The target was a TNase-like domain-containing protein, with the sequence MEPFCYRAKVVRVVDGDTIILDIDLGFDVVLRNQSVRLYKVDTPECRTRDLKEKAAGKLAKKVVDGFVEVGDSVVVKTKLDGKGKFGRLLGIIVTTDNHNINEYLVEHNYAVEYYGQSKTEVASKHEENYKRLADRGELEE

The starting binder was a nanobody, numbered sequentially along its chain: DVQLQASGGGSVQAGGSLRLSCVASQNIDIFFTLGWYRQVPGSQRERVALILPVSILYAGSVEGRFTISRDNAKNSIYLQMNNLKPEDSAVYYCRAFRDRHYWGQGTQVTVSS

Predicted complex (target, then binder):
Amino acid sequence: MEPFCYRAKVVRVVDGDTIILDIDLGFDVVLRNQSVRLYKVDTPECRTRDLKEKAAGKLAKKVVDGFVEVGDSVVVKTKLDGKGKFGRLLGIIVTTDNHNINEYLVEHNYAVEYYGQSKTEVASKHEENYKRLADRGELEE
Amino acid sequence: DVQLQASGGGSVQAGGSLRLSCVASQNIDIFFTLGWYRQVPGSQRERVALILPVSILYAGSVEGRFTISRDNAKNSIYLQMNNLKPEDSAVYYCRAFRDRHYWGQGTQVTVSS
Repeated sequence: MEPFCYRAKVVRVVDGDTIILDIDLGFDVVLRNQSVRLYKVDTPECRTRDLKEKAAGKLAKKVVDGFVEVGDSVVVKTKLDGKGKFGRLLGIIVTTDNHNINEYLVEHNYAVEYYGQSKTEVASKHEENYKRLADRGELEE
Repeated sequence: DVQLQASGGGSVQAGGSLRLSCVASQNIDIFFTLGWYRQVPGSQRERVALILPVSILYAGSVEGRFTISRDNAKNSIYLQMNNLKPEDSAVYYCRAFRDRHYWGQGTQVTVSS
């Protein structure tokens, strides 16, 4: 038995680490339009003046958009956001064909796994990922 | 404005093979995410195979039996289906995504026992 796992419908992909879901709690109760941040995943920012970061961020979003389509069913394992008093829903998202989106993004250099390391270390890893994406020819002009 | 045309479906005995083709009306480059999906009447459409920029993903029920591929020179996506089972019977759809999702019309696959 897996606690805090719910079926959900994809409403919209906001960026590489944020997806809007309608979360089915059972008992005919649906939490609609829930902003879910991918747990332990940090993607580059899509809306920045830094052109390298923007390109990598748009790529991360595009990969997530390729994984799921609006209206698709997924499973979300939810956690509460420990970052502050306002809480944000954190989640691990698994497709119905059993592919973990959180893990895929980190494994393939679209995101940095965040587990509390320094901002300098995170930024360094994002730069390393950028070089790998460029070497693979994945960055759009 | 990308149009996808799927073909290659048909009837086959269990254990047989089929090759599905999907032709795009415009060039499909390396930035497209490509997939094959299937649907049995009364069920939700399910993903069978997906080409992402650096990986190919399969549903567990078809892994080792199906192979998705692309031929950019022919603007085509393929699904080679080997060792077919009656439970593989469905309408198969191709999908392409770059900035929006494009769907082909289905092609029927029927596997008799």

All structures, and all verdicts on whether a mutation strengthened, weakened or maintained binding, came from computation rather than measurement.

## Step 1: Position 54

Val54→Phe enlarged a CDR2 side chain that lay against the target's helical residues His108 and Arg136. Predicted affinity decreased sharply, and the starting design remained the reference. The variant could not be placed reliably on the target, so any difficulty in accommodating the ring was conjecture.

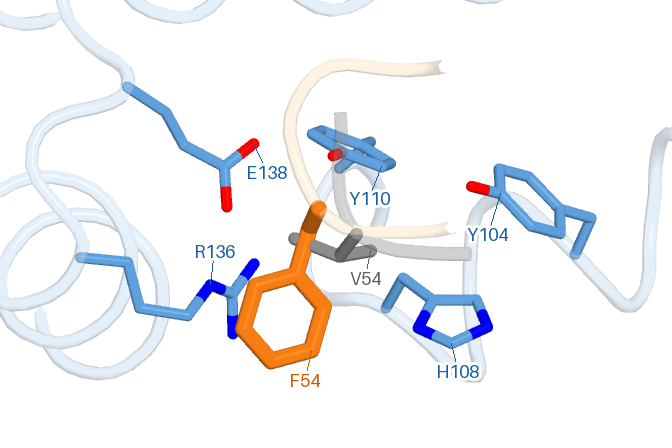
Val54→Phe near target His108 and Arg136, with the old side chain in gray, the new one in orange and target residues in blue. Throughout, dashed lines are the polar contacts of just the one model drawn; a bond that most other predictions lack is treated as absent in the text.

## Step 2: CDR2 and Arg95

This step combined Leu52→Val/Ser55→Thr/Leu57→Ile/Arg95→Lys. In CDR2, Leu52 had touched the target's Phe67 and Tyr104, Ser55 had hydrogen-bonded to Tyr104, and Leu57 had met Phe67 and His99. Arg95, in CDR3, had bonded to the backbone of target Gly66. The variant ranked far worse, with no dependable binding geometry. Although each mutation was conservative, together they may have disturbed too many contacts.

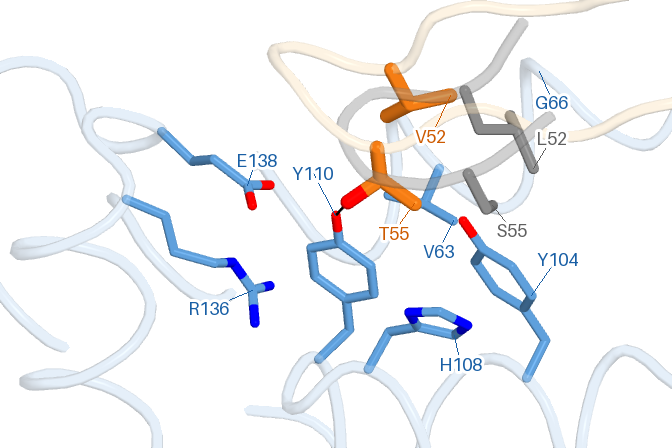
Leu52→Val/Ser55→Thr, with target Gly66, Tyr104 and His108.

## Step 3: All three CDRs

Phe31→Val/Val54→Ile/Arg95→Leu/Phe97→Gln altered Val54 and Arg95 along with two rings: Phe31 of CDR1, against target Glu138 and Glu140, and Phe97 of CDR3, against Asp65 and Gly66. The set was expected to hurt badly, and no credible complex emerged. Leucine could not supply arginine's hydrogen bond, but that was only one possible cause.

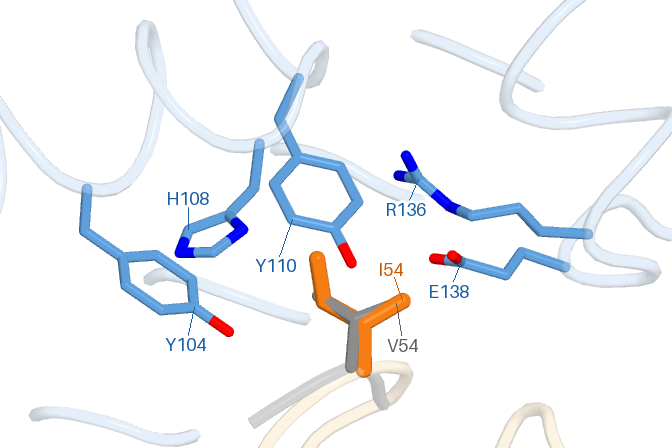
Val54→Ile, with target Tyr104, His108 and Arg136.

## Step 4: Positions 50, 54 and 98

In Leu50→Asn/Val54→Phe/Arg98→Tyr, the phenylalanine from step 1 joined two other mutations. Leu50 of CDR2 had rested on target Phe67, while Arg98 of CDR3 had paired with Glu140 but lay near the like-charged Lys62. Predicted affinity fell steeply, and the binding mode was uncertain. Since Val54→Phe alone had done likewise, little could be learned about its companions.

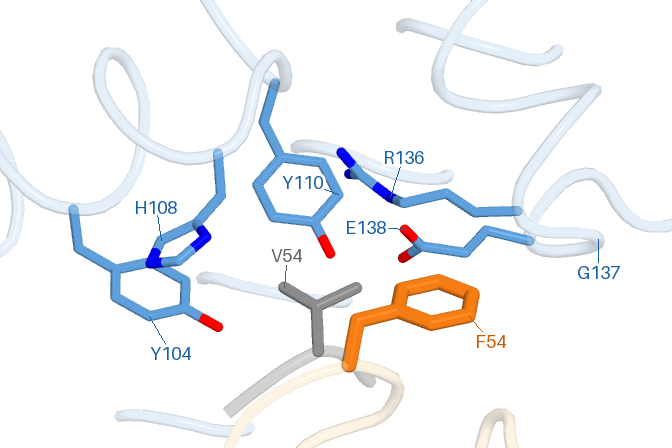
Val54→Phe, with the variant laid onto the earlier design's pose, near target His108 and Arg136.

## Step 5: Positions 33, 59 and 98

Thr33→Phe/Ala59→Pro/Arg98→Glu replaced a CDR1 threonine touching target Gly66, a CDR2 alanine grazing Asp97, and the arginine near Lys62 and Glu140. Predicted affinity increased, and this variant became the reference.

Phe33 kept the contact with target Gly66, Pro59 settled against Asp97, and Glu98 formed a salt bridge with Lys62. Turning repulsion into attraction plausibly outweighed the lost Glu140 pairing, although no mutation was isolated here. Elsewhere, the binder's Tyr58 lost a backbone hydrogen bond to target His99, and its Phe97 left Gly66.

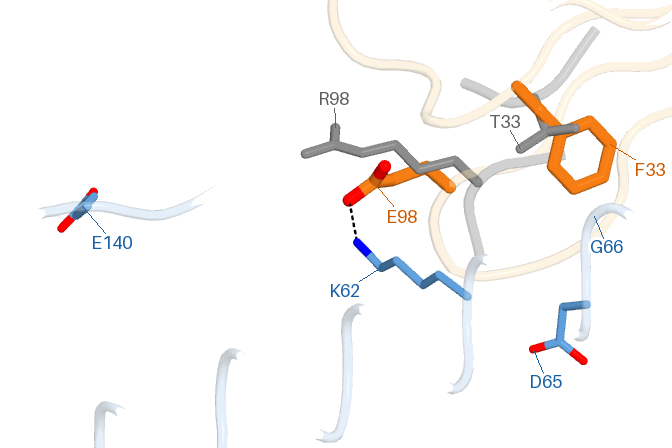
Thr33→Phe/Arg98→Glu, with target Lys62, Asp65, Gly66 and Glu140.

## Step 6: Positions 32, 54 and 97

Phe32→Ile/Val54→Ile/Phe97→Trp lengthened Val54 and changed two rings on a target helix, where Phe32 of CDR1 had covered Leu59, Lys62 and Val63, and Phe97 had touched Lys62 and Asp65. The combination was expected to reduce affinity greatly. No trustworthy pose was obtained, but shrinking one ring while enlarging the other may have spoiled the fit along the helix.

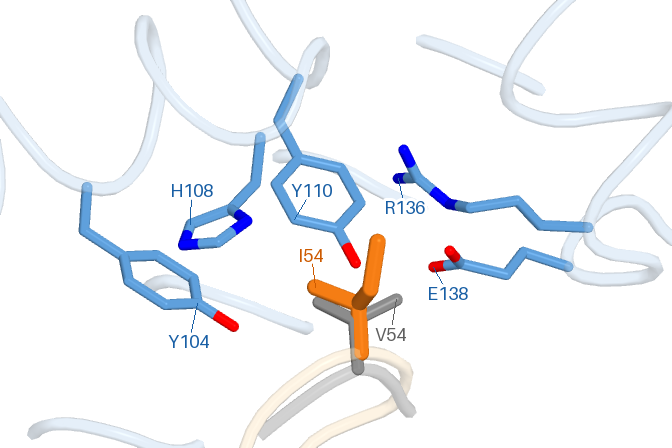
Val54→Ile, with target His108, Tyr110 and Arg136.

## Step 7: Position 54

Val54→Phe was tested alone on the updated reference, whose valine still touched target His108 and Arg136. It ranked worse and was not retained. The ring met Arg136 and Glu138 but left His108, suggesting that it did not fit the valine's site in this setting. Added packing between framework Arg47 and target Asp97 evidently did not compensate.

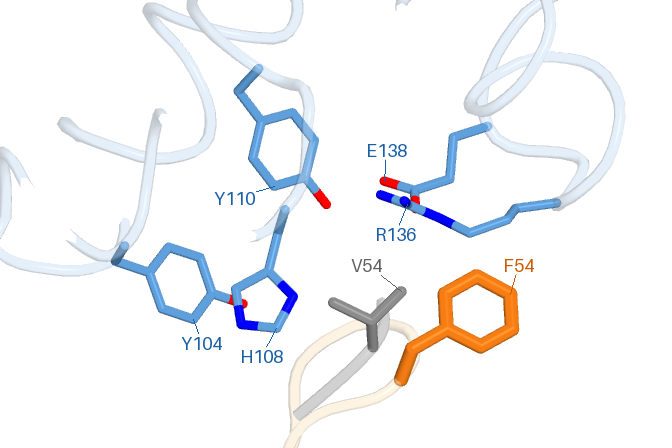
Val54→Phe, with target His108, Arg136 and Glu138.

## Step 8: Phe33 and CDR2

Phe33→Met/Val54→Thr/Ser55→Gly/Leu57→Tyr changed the binder residues facing, respectively, the target's Gly66, His108 and Arg136, Tyr104, and Phe67 and His99. Predicted affinity decreased.

Met33 still touched target Gly66, while Thr54 hydrogen-bonded to Tyr104 and lay against His108 and Tyr110. Gly55 made no lasting contact, and Tyr57 met His99 and Tyr104. The new bond thus merely replaced the serine's, while packing on target Phe67 and Arg136 was lost, which may explain the decline.

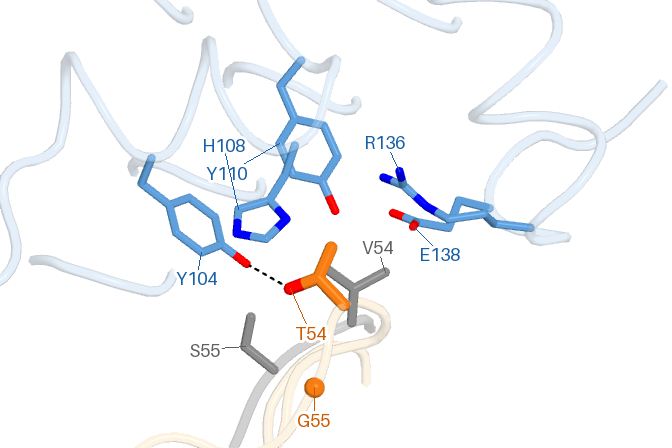
Val54→Thr/Ser55→Gly, with target Tyr104, His108 and Tyr110.

## Step 9: Position 52

Leu52→Thr put a smaller, polar side chain where leucine had lain against the target's Phe67 and Tyr104. This single mutation was expected to enhance affinity greatly, and it was carried forward.

Thr52 both packed against target Tyr104 and hydrogen-bonded to it, taking over from the binder's Ser55. The binder's Phe33 and Leu50 now reached target Phe67, and Arg47 packed against Asp97. Threonine probably suited the site because it offered the tyrosine a polar partner while leaving its neighbours room to close around Phe67.

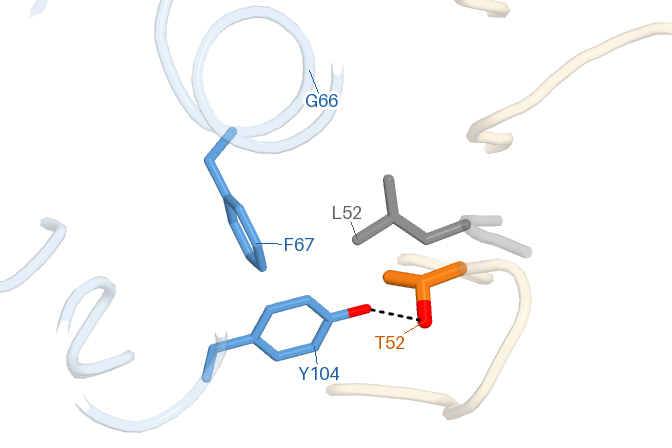
Leu52→Thr, with target Gly66, Phe67 and Tyr104.

## Step 10: Phe32 and CDR2

Phe32→Trp/Val54→Phe/Ile56→Ala/Leu57→Gly enlarged two side chains and trimmed two. Phe32 had covered target Leu59, Lys62 and Val63, and Val54 had touched Tyr104, His108 and Arg136. Ile56 had no persistent partner, whereas Leu57 had met target Phe67 and His99. The variant ranked better and became the reference.

Trp32 kept the helix contacts and extended to target Tyr110 and Glu138. Phe54 retained all the valine's partners, including His108, while Ala56 and Gly57 only brushed the target loop around His99. The binder's Phe33 gained target Tyr104, Leu50 gained Asp97 and Thr52 gained Phe67, although framework Gln44 lost a bond to Ser73 and Arg47 its packing on Asp97. Broader aromatic coverage and a less crowded CDR2 may both have contributed. Phe54, unfavorable earlier, seemed to depend on its surroundings.

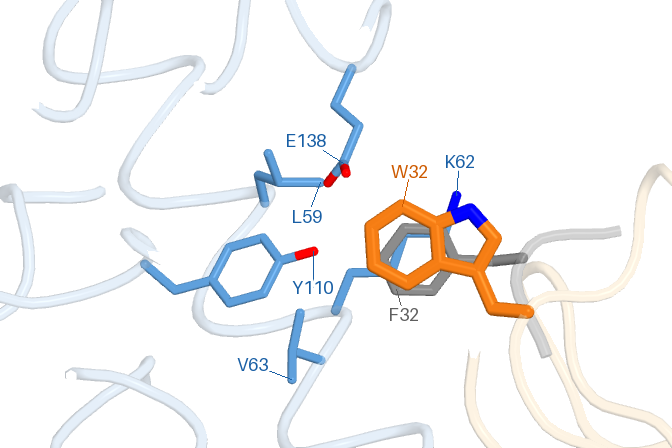
Phe32→Trp, with target Leu59, Lys62, Val63, Tyr110 and Glu138.

## Step 11: Phe54 and CDR3

Phe54→Leu/Arg95→Ser/Phe97→Leu shortened the side chain on target Tyr104, His108 and Arg136, the one bonded to the Gly66 backbone, and the one spanning Lys62, Asp65 and Gly66. A large decrease in affinity was predicted, without a convincing pose. As in step 3, Arg95 and Phe97 had been replaced together, hinting that their hold on the helix mattered.

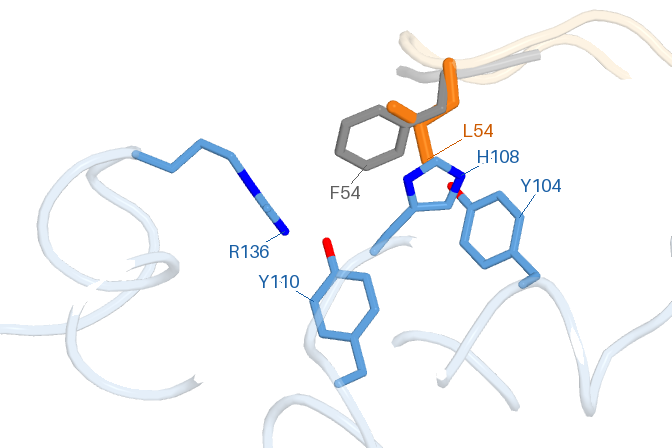
Phe54→Leu, with the variant laid onto the earlier design's pose, near target Tyr104, His108 and Arg136.

## Step 12: CDR1 and Pro59

Ile28→Asp/Ile30→Arg/Pro59→Ala charged two CDR1 positions that lacked stable target contacts and removed the proline resting on target Asp97. Predicted affinity was essentially unchanged, and the reference stood. Neither new charge found a partner, and Ala59 skimmed target Thr96, Asp97 and Asn98, suggesting that these positions contributed little.

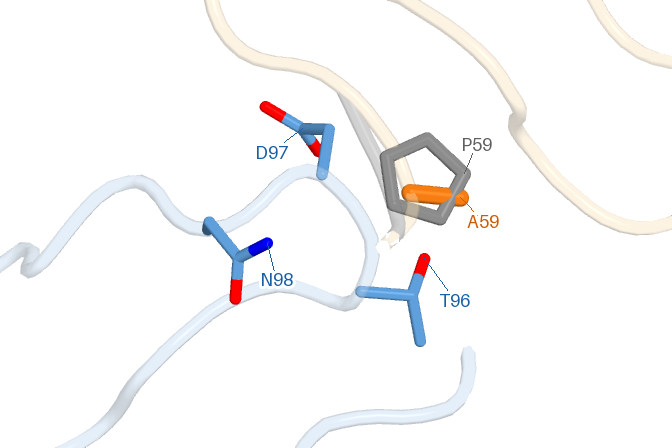
Pro59→Ala, with target Thr96, Asp97 and Asn98.

## Step 13: Reversions in CDR2

Thr52→Leu/Phe54→Val/Gly57→Leu/Pro59→Ala restored four starting residues. Thr52 had touched target Phe67 and bonded to Tyr104, Phe54 had covered Tyr104, His108 and Arg136, Gly57 had grazed Asp97 and His99, and Pro59 had met Asp97. The reversions were expected to hurt substantially.

Both leucines returned to target Phe67, but Val54 and Phe33 no longer reached Tyr104, and Ala59 lost contact. The hydrogen bond to target Tyr104 passed back to Ser55, which gave up its bond to His99. Undoing the threonine arrangement from step 9 was a likely contributor.

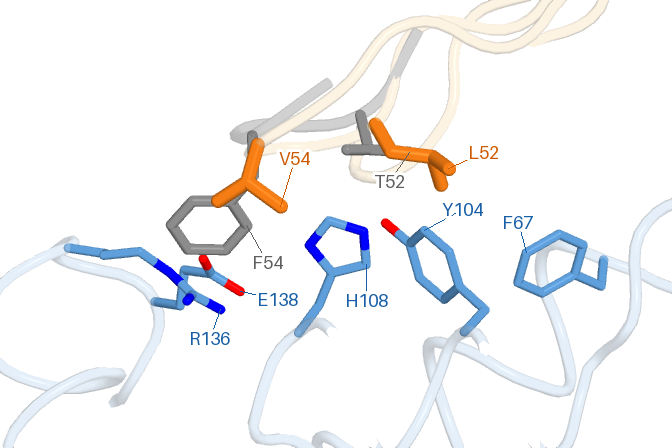
Phe54→Val/Thr52→Leu, with the old binder laid onto the new pose, near target Phe67, Tyr104, His108 and Arg136.

## Step 14: Position 59

Pro59→Ala alone tested the proline's packing on target Asp97. The variant ranked about level with the reference, which was kept. Ala59 lightly touched the same loop. The binder's Phe31 gained target Glu138 and Leu50 gained His99, while Trp32 lost Leu59, Val63 and Glu138. Proline therefore appeared dispensable here, making it a less likely source of the gain in step 5.

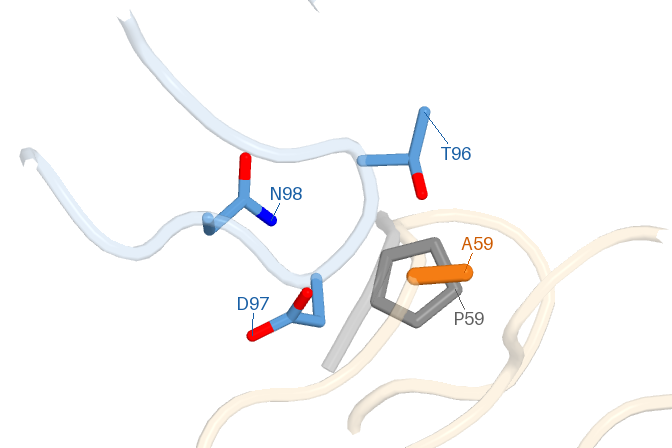
Pro59→Ala beside the target's Thr96, Asp97 and Asn98.

## Step 15: Position 57

Gly57→Met added a long side chain where glycine had only just reached target Asp97 and His99. Predicted affinity dropped markedly, even though Met57 packed against Asn98 and His99. The shifts at the binder's Phe31, Trp32 and Leu50 matched those of the neutral step 14, so the contacts did not explain the loss. CDR2 may have needed glycine's small size or backbone freedom in this arrangement.

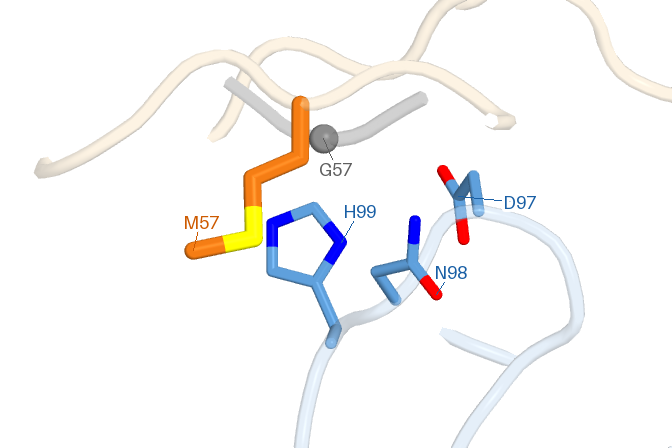
Gly57→Met, with target Asp97, Asn98 and His99.

## Step 16: Positions 29, 34 and 59

Asp29→Phe/Leu34→Phe/Pro59→Ala placed rings at two CDR1 positions with no regular target partner and again removed the proline from target Asp97. The set was expected neither to help nor to hurt, and was not adopted. Neither ring engaged the target, and Ala59 again grazed the Asp97 loop, so the added hydrophobic surface apparently went unused.

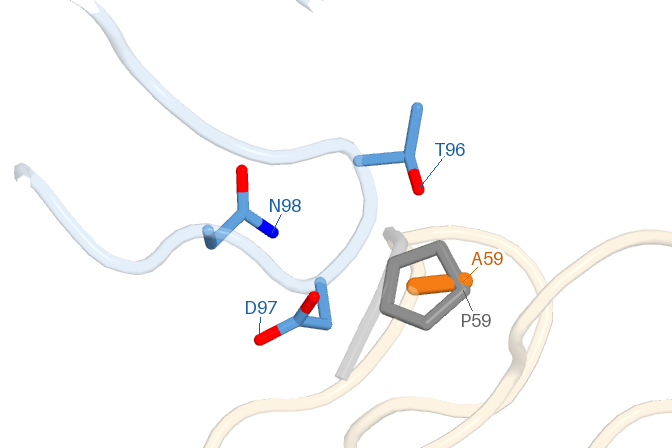
Pro59→Ala, with target residues Thr96 to Asn98.

## Step 17: Along CDR2

This step introduced Pro53→Asp/Phe54→Tyr/Tyr58→Leu/Pro59→Ser. Pro53 had brushed target Tyr104, and Phe54 had covered Tyr104, His108 and Arg136. Tyr58 had bonded through its backbone to target Asp97 and Asn98, and Pro59 had rested on Asp97. The variant ranked worse.

Tyr54 gained hydrogen bonds to target Arg136 and Glu138, Leu58 preserved the backbone bonds, Ser59 grazed the loop, and Asp53 had no consistent contact. However, the binder's Phe33 lost target Tyr104 and Thr52 lost Phe67. Looser central packing may have outweighed the new polar contacts.

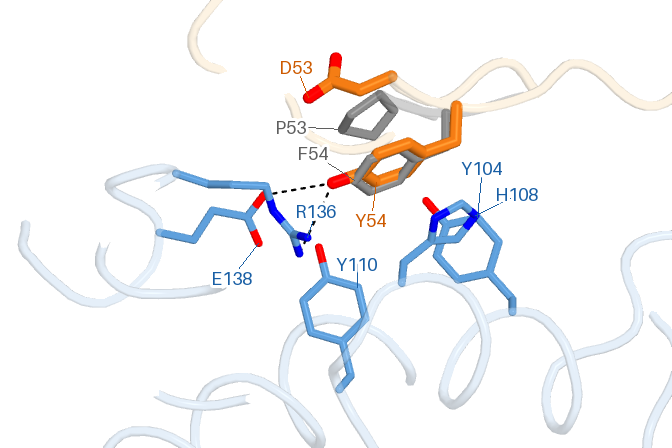
Phe54→Tyr/Pro53→Asp, with target Tyr104, His108, Arg136 and Glu138.

## Step 18: Reversions across the CDRs

Phe33→Thr/Phe54→Val/Ala56→Ile/Glu98→Arg restored another set of starting residues. Phe33 had spanned target Gly66, Phe67 and Tyr104, and Phe54 had covered Tyr104, His108 and Arg136. Ala56 had grazed target His99, and Glu98 had paired with Lys62. The mutations were expected to reduce affinity severely, and the complex could not be modelled with confidence. Lost aromatic packing and renewed repulsion from target Lys62 were plausible causes, but could not be separated.

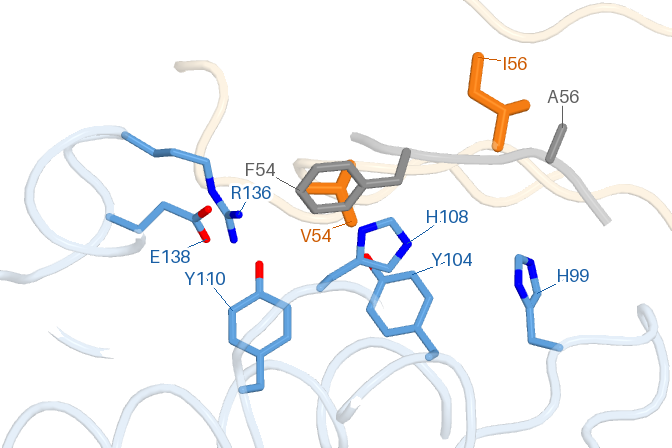
Phe54→Val/Ala56→Ile, with target His99, Tyr104, His108 and Arg136.

## What the predictions favored

The best design was the reference from step 10, which ranked far better than the start and had a confidently predicted interface. It carried Phe32→Trp/Thr33→Phe/Leu52→Thr/Val54→Phe/Ile56→Ala/Leu57→Gly/Ala59→Pro/Arg98→Glu.

Its sequence was DVQLQASGGGSVQAGGSLRLSCVASQNIDIFWFLGWYRQVPGSQRERVALITPFSAGYPGSVEGRFTISRDNAKNSIYLQMNNLKPEDSAVYYCRAFEDRHYWGQGTQVTVSS

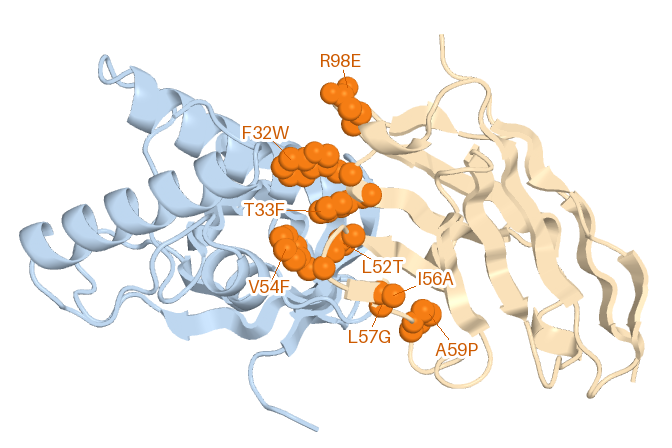
The whole final complex, with the target in pale blue, the binder in pale orange and side chains that differ from the start as orange spheres.

At the target's Phe67 and Tyr104, the predictions favored a small hydrogen-bonding side chain at binder position 52, flanked by hydrophobic Phe33 and Leu50. Threonine there was the only gain traced to a single mutation. Along the target helix from Leu59 to Gly66, the preferred binder offered aromatic rings at 32 and 97, an acid at 98 opposite Lys62, and Arg95 bonded to the backbone, although these were only ever changed in groups.

Against target His108 and Arg136, the predictions supported hydrophobic packing from binder position 54, with phenylalanine accepted only after Thr52 and alongside Trp32, Ala56 and Gly57. At the target's Asp97 to His99 loop, they favored glycine at binder position 57, accompanied by backbone bonds from position 58, a hydrogen bond from Ser55 and a salt bridge from framework Arg47. Binder position 59 accepted proline or alanine, and the mutations at 28, 29, 30 and 34 brought no evident benefit.

The predictions argued against a long side chain at binder position 57 in this arrangement and, less directly, against a positive charge facing target Lys62, replacing the binder's Arg95 and Phe97 together, or gaining peripheral hydrogen bonds at the expense of packing on the target's Phe67 and Tyr104.